# Substitutions in a minibinder against an FAD-binding domain

The target is an FAD-binding domain-containing protein from Actinomycetes, or possibly one domain of it: MITGLDVRYPAGDHPLAGRRVPDATLKTAHGATRVHELLHAARPVLLNLSGNTEVTAAGWTDRVDVVEARSEHDYWPVPVVGEVDAPAALLIRPDGHVAWVADADVPPDVPALRTALSTWFGPAKTVTP

The starting design is a 63-residue minibinder: GHYYLFKGWSKKEVKEFFNKFIENFKKMANQKDGLKEIFKGFYYMYPEFREIIKKRFKKEFLQ

Predicted complex (target, then binder):
Amino acid sequence: MITGLDVRYPAGDHPLAGRRVPDATLKTAHGATRVHELLHAARPVLLNLSGNTEVTAAGWTDRVDVVEARSEHDYWPVPVVGEVDAPAALLIRPDGHVAWVADADVPPDVPALRTALSTWFGPAKTVTP
Amino acid sequence: GHYYLFKGWSKKEVKEFFNKFIENFKKMANQKDGLKEIFKGFYYMYPEFREIIKKRFKKEFLQ
Repeated sequence: MITGLDVRYPAGDHPLAGRRVPDATLKTAHGATRVHELLHAARPVLLNLSGNTEVTAAGWTDRVDVVEARSEHDYWPVPVVGEVDAPAALLIRPDGHVAWVADADVPPDVPALRTALSTWFGPAKTVTP
Repeated sequence: GHYYLFKGWSKKEVKEFFNKFIENFKKMANQKDGLKEIFKGFYYMYPEFREIIKKRFKKEFLQ
């Protein structure tokens, strides 16, 4: 079912992993937006909903938009599963599929994030001139 | 509903999105398997745009 991602995230399989991201309402420093508006630039998005600085796309910032926001609602609708807690962070492919997700209240699996970034968007760019 | 990326978009707007997508991916030159999988995702999820998606896929991968 879930492919190419960390199978043993500490909380188990996340209901959003491998699914299309819901068009949830977000609050940013510049006002409200929606998740699907972030995808309209046709770039992958790393959406950080917790402010955790370990959630980063260093080495991929030429290819991935890193977005800081907060979820307006505590729960997100997921088809078949129902309402789940809003995640702490997501890596979203340009087609809206969730390639990696961090649960609220658990440390993000940063090695798995880097694996997902390289799997979908290529190797990290060495940035030392 | 909640999952439709192109809600309210014309065919022209969707075509422009895919043009941007391809240009962004060309900067990732060495990750063609990822691009193929993402095209498949678009193709199956958005049936009303399958001809546009298929034409761009053929142009980029099948020549």

The site includes the target's helical His36, Leu39, His40, Trp120 and Phe121, strand residues Arg93 and His97, and loop residues Arg20, Ala42, Pro44, Arg63, Pro94 and Asp95. The binder meets it mainly through an N-terminal loop and two helices.

All structures and binding outcomes here are computational estimates, and none has been measured. Each mutant is built on, and compared with, the best design so far, called the incumbent.

## L5H/E37F/Y46K

How does the starting design respond to L5H/E37F/Y46K?

Prediction: Binding diminishes, and the incumbent stays. Binder Leu5 ordinarily rests against target His36, Leu39 and His40, while binder Glu37 touches target Trp120 and Tyr46 grazes target Asp95. The more polar histidine may suit the Leu39 patch poorly, but the mutant cannot be reliably placed, so the cause is uncertain.

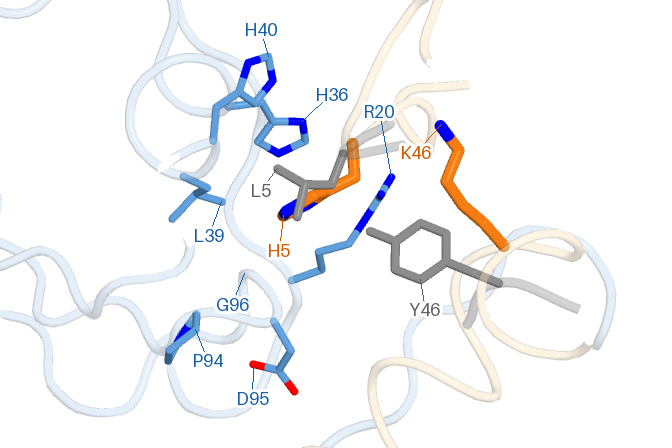
L5H and Y46K near target Arg20, His36, Leu39, His40 and Asp95, with old side chains gray, new ones orange and target residues blue. These views use one predicted model apiece and draw its polar contacts as dashes; the text counts only contacts that most of the models share.

## Y3L/L5K/I38V

What happens with Y3L/L5K/I38V?

Prediction: The mutant is far less likely to bind, by the model, and is dropped with no dependable pose. Binder Tyr3 had packed along target Arg20, Val21, Pro22 and Pro79 and hydrogen-bonded to the Pro77 backbone, which leucine's side chain cannot do. Lysine also brings charge toward target Leu39, and valine shortens a side chain that reached target Arg93 and Asp95. Any of these could contribute.

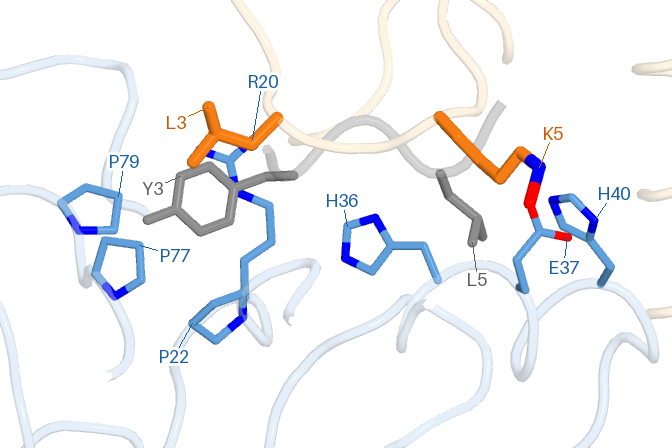
Y3L and L5K with target Arg20, Pro22, His36, His40, Pro77 and Pro79.

## G34I

What does G34I do in the second helix?

Prediction: It boosts binding and becomes the incumbent. Binder Gly34 only brushes target Trp120, whereas isoleucine packs against it. Covering that aromatic surface probably explains the gain, though replacing flexible glycine may also steady the helix. Elsewhere, binder Tyr46 gains a hydrogen bond to the target Asp95 backbone, while Tyr3 and Ile38 give up some packing.

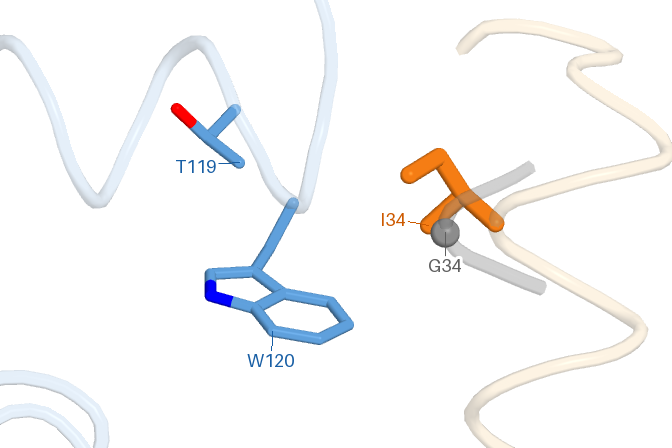
G34I beside target Thr119 and Trp120.

## L5F/E37D/F42L/Y44M

How does L5F/E37D/F42L/Y44M fare?

Prediction: The modelled interface deteriorates sharply, so the incumbent stands. The binder shifts, although its Phe5 still meets target His36, Leu39 and His40. The shorter Asp37 leaves target Trp120, Leu42 loses phenylalanine's contact with target Pro94, and Met44 finds no lasting partner. Reduced coverage of those target rings is a plausible cost.

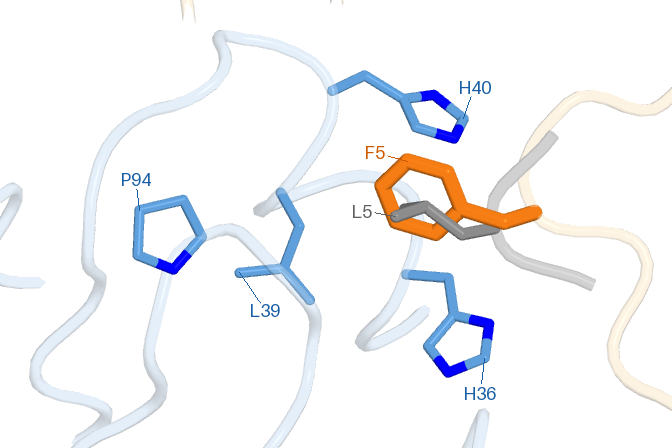
L5F among target His36, Leu39, His40 and Pro94.

## I34T/I38G/G41Y

What follows from I34T/I38G/G41Y, all in the second helix?

Prediction: Binding is greatly diminished, and the mutant is set aside without a credible pose. Binder Ile34 and Ile38 both covered target Trp120, and threonine and glycine offer less nonpolar surface. Binder Gly41 lay near target Tyr9, Arg93, Asp95 and His97, where a tyrosine may not fit.

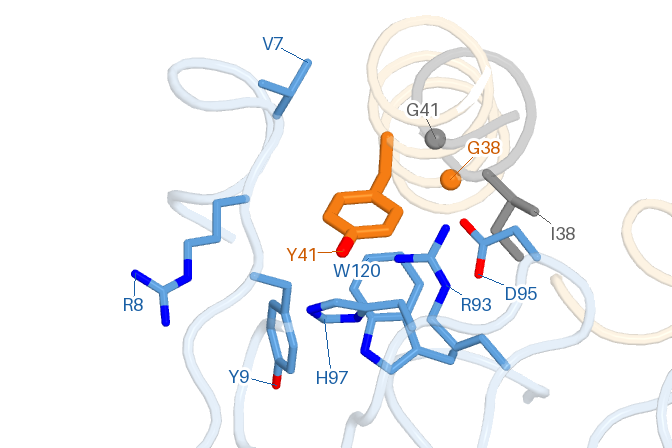
G41Y and I38G with target Tyr9, Arg93, Asp95, His97 and Trp120.

## K20Y

What is the effect of K20Y in the first helix?

Prediction: This substitution alone makes binding much less likely, and the incumbent is kept. Binder Lys20 lies against target Ala42 and, in the starting design, hydrogen-bonds to the target His40 backbone. A slender, flexible chain may suit this spot better than a rigid ring, though the model yields no trustworthy pose to confirm it.

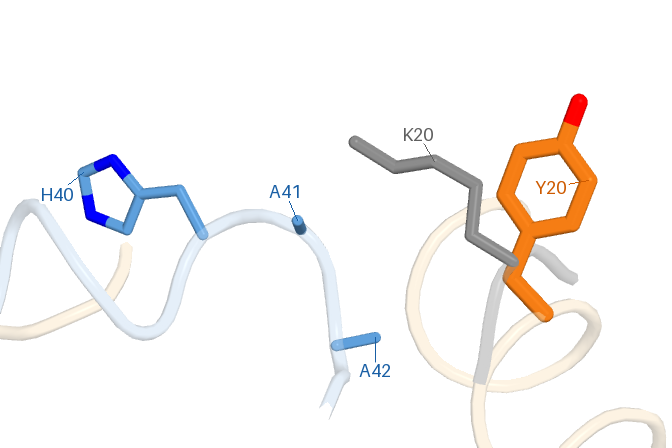
K20Y next to target His40, Ala41 and Ala42.

## F17Y/Q31P/Y46E

How does the interface respond to F17Y/Q31P/Y46E?

Prediction: It improves, and this mutant takes over. Binder Tyr17 keeps phenylalanine's packing on target His40 and Ala42 and adds a hydrogen bond to the Leu39 backbone. Binder Glu46 trades a hydrogen bond to the target Asp95 backbone for a salt bridge with target Arg20, while Pro31 makes no steady contact. The pose shifts, and binder Tyr3 regains target Pro22 and Pro79. The new polar pairings may help, but neither is tested alone.

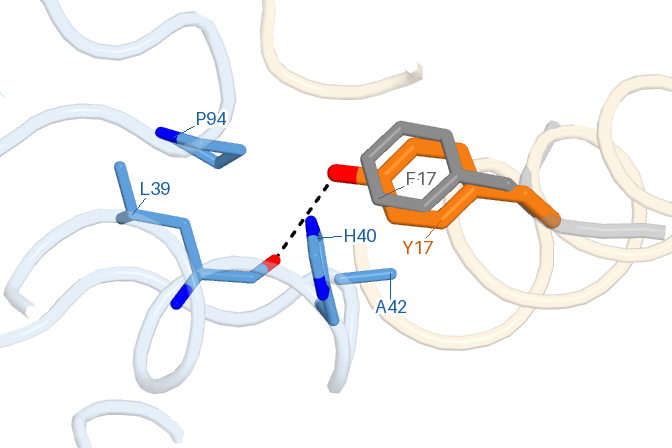
F17Y with target Leu39, His40, Ala42 and Pro94.

## Y3H/L5F/I34L/M45R

What comes of Y3H/L5F/I34L/M45R?

Prediction: Binding falls steeply, leaving the incumbent in place. Binder His3 lacks tyrosine's packing and its hydrogen bonds to target Arg20 and Pro77. Binder Arg45 loses methionine's contact with target His97 and puts positive charge beside target Arg20, probably causing repulsion. Binder Phe5 and Leu34 still reach target Leu39 and Trp120, respectively.

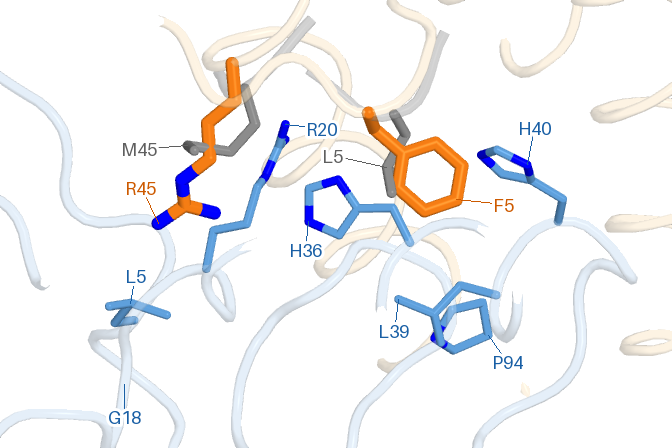
L5F and M45R near target Arg20, His36, Leu39 and His40.

## L5W/I34V/R50I

Where does L5W/I34V/R50I leave the design?

Prediction: The modelled interface deteriorates badly, and the mutant is discarded. Binder Trp5 touches more than leucine did, extending to target Pro94, Asp95 and Gly96, and Val34 still meets target Trp120. However, binder Ile50 loses arginine's hydrogen bond to the target Ile2 backbone, and binder Tyr3 and Asn30 lose theirs to target Arg20 and Trp120. The extra packing apparently does not compensate.

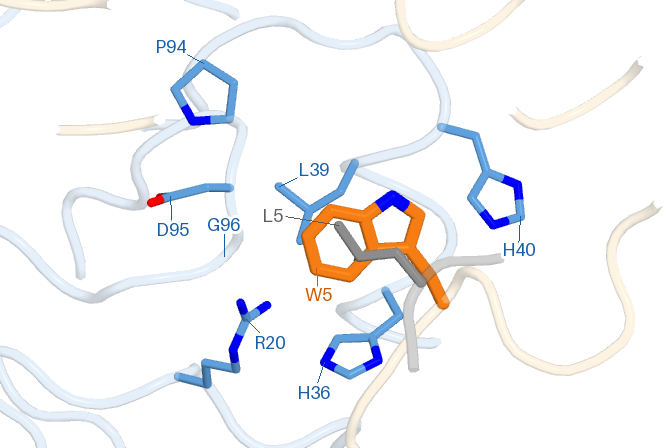
L5W with target His36, Leu39, His40, Pro94, Asp95 and Gly96.

## Y3V/L5I/F21L/M28R

How does Y3V/L5I/F21L/M28R compare?

Prediction: By the model it is much less likely to bind, and it is not kept. No convincing pose emerges, so explanations are tentative. Valine removes the ring and hydroxyl of binder Tyr3, isoleucine alters the shape facing target Leu39, and Leu21 offers target Pro94 less surface. Binder Arg28 would bring like charge toward target Arg63, where methionine packed.

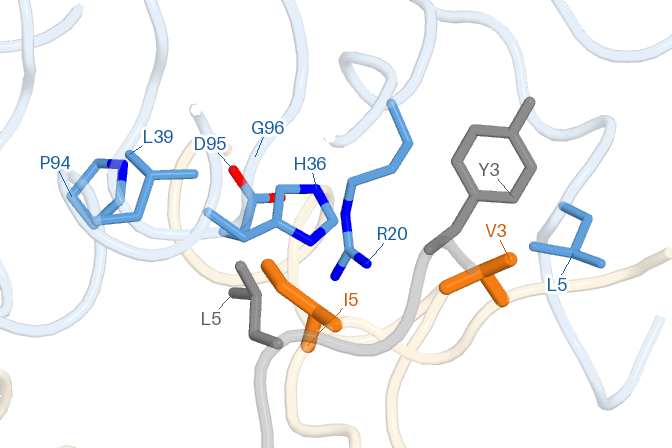
Y3V and L5I laid onto the earlier design's pose, near target Arg20, His36, Leu39 and Pro94.

## Y4S/L5M/A29E

What do the loop substitutions Y4S/L5M/A29E do?

Prediction: Together they boost binding and are carried forward. Binder Met5 preserves leucine's packing on target His36 and Leu39 and its backbone hydrogen bond to His40. Binder Ser4, like the tyrosine before it, only skims the target, and position 29 has no steady contact either way. Binder Tyr3 and Met45 even lose some packing, so the contacts do not explain the gain.

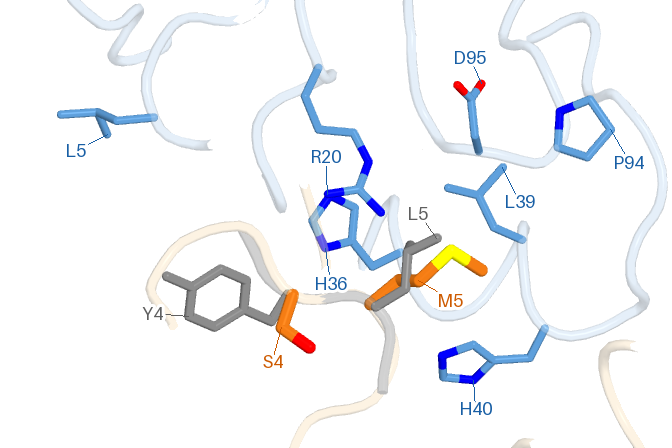
L5M and Y4S with target Arg20, His36, Leu39 and His40.

## K20Y/K27R/N30D/I34A

What is the outcome of K20Y/K27R/N30D/I34A?

Prediction: Binding diminishes drastically, no reliable pose is found, and the incumbent remains. K20Y, beside target Ala42, was already damaging alone. In addition, alanine trims the side chain covering target Trp120, and Asp30 lacks the amide with which binder Asn30 could donate hydrogen bonds to the target Trp120 and Gly122 backbones. Position 27 had only grazed target Arg63.

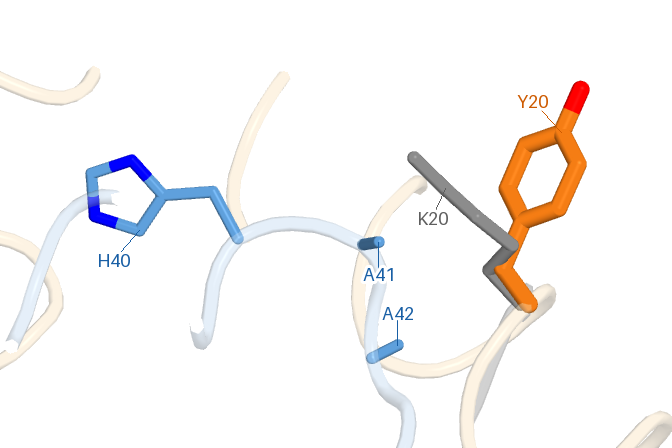
K20Y laid onto the earlier design's pose, beside target His40, Ala41 and Ala42.

## M28F

What does M28F change at the end of the first helix?

Prediction: Binding is essentially unchanged, so methionine stays. Binder Phe28 packs on the same target residues, Pro44, Arg63 and Phe121, suggesting that either nonpolar side chain serves. Nearby, binder Lys27 approaches the like-charged target Arg43, and binder Asn30 loses touch with Phe121.

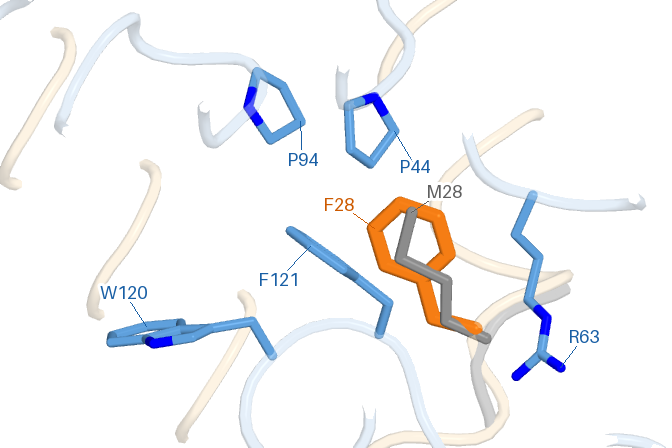
M28F among target Pro44, Arg63 and Phe121.

## M28Y/E37R/E46Q

How does the model treat M28Y/E37R/E46Q?

Prediction: The interface deteriorates, and the incumbent holds. Binder Tyr28 leaves target Pro44 and Phe121 and lies against Asp62 and Arg63, perhaps because its hydroxyl prefers polar surroundings. Neutral Gln46 exchanges the salt bridge with target Arg20 for a hydrogen bond to the Asp95 backbone. Binder Arg37 still packs on target Trp120, but Met5 and Asn30 lose hydrogen bonds to the target.

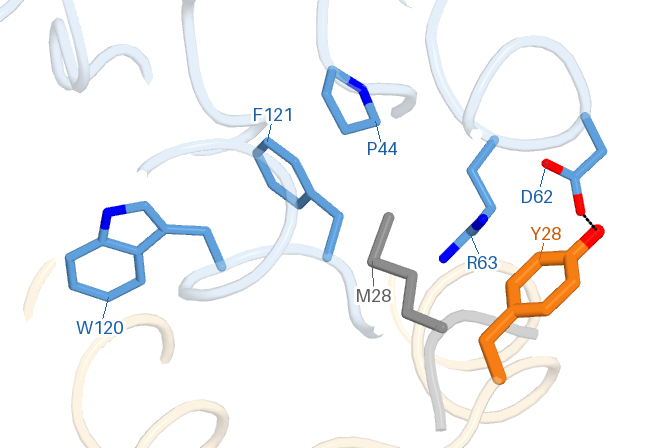
M28Y with target Pro44, Asp62, Arg63 and Phe121.

## Y17F/K20V/M28D

What happens to binding with Y17F/K20V/M28D?

Prediction: It becomes far less likely, and the mutant, which has no dependable pose, is dropped. Phenylalanine removes binder Tyr17's hydroxyl, by now bonded to the target Pro94 backbone, though earlier designs manage without it. Likelier causes are the short, branched Val20 beside target Ala42 and the charged Asp28 facing target Pro44 and Phe121.

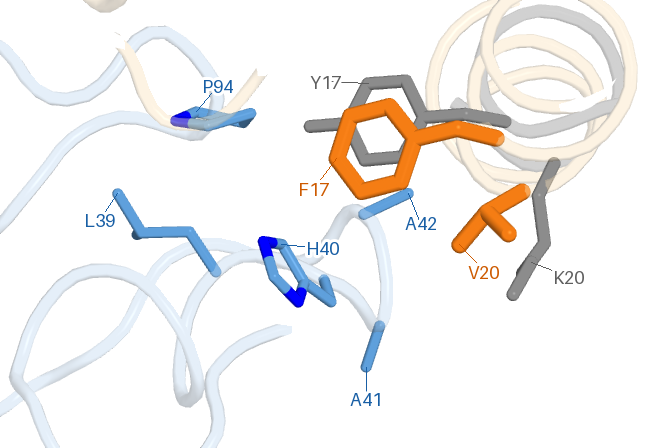
Y17F and K20V laid onto the earlier design's pose, near target His40, Ala42 and Pro94.

## Y17L/I38L/Y44R/M45E

What results from Y17L/I38L/Y44R/M45E?

Prediction: The modelled interface improves, and this mutant becomes the incumbent. Binder Glu45 keeps methionine's packing on target Arg20 and His97 and adds a hydrogen bond to His97. Its negative charge plausibly suits the arginine's surroundings. Binder Leu17 still covers target His40 and Ala42 without a hydroxyl, Leu38 keeps target Trp120 while trading Asp95 for Arg93, and Arg44 has no steady partner. No single substitution can claim the gain.

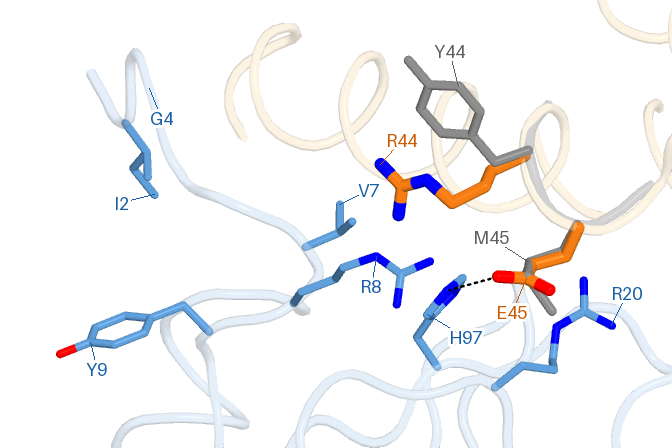
M45E and Y44R with target Val7, Tyr9, Arg20 and His97.

## The best design

This last incumbent is the best overall, with a confidently modelled interface, and is predicted to bind far better than the start. It carries Y4S/L5M/F17L/A29E/Q31P/G34I/I38L/Y44R/M45E/Y46E.

Its sequence is: GHYSMFKGWSKKEVKELFNKFIENFKKMENPKDILKELFKGFYREEPEFREIIKKRFKKEFLQ

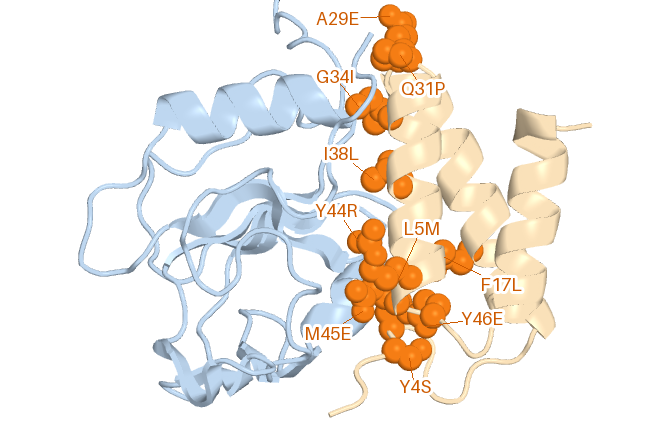
The whole final complex, with the target pale blue, the binder pale orange and side chains that differ from the start as orange spheres.

## What this target wants from a binder

The predictions favor nonpolar cover for the target's rings and hydrophobic patches. Binder Ile34 on target Trp120 is the only gain traced to one substitution, and Leu38 and Glu37 pack alongside it. Position 28 takes methionine or phenylalanine against target Pro44 and Phe121. Methionine or leucine at 5 suits target His36 and Leu39, and leucine, phenylalanine or tyrosine at 17 covers target His40 and Ala42. Binder Phe21 and Phe42 rest on target Pro94 in every incumbent.

Around target Arg20 and His97, the predictions favor glutamates at binder positions 45 and 46, though both arrive with other changes. Binder Tyr3, Met5, Asn24 and Asn30 add hydrogen bonds involving backbone atoms.

The clearest thing to avoid is tyrosine in place of binder Lys20. Evidence from combined substitutions also argues against positive charge at 45 or 46, charge at 28, aromatic rings at 5, small residues at 34 or 38, and replacing Tyr3.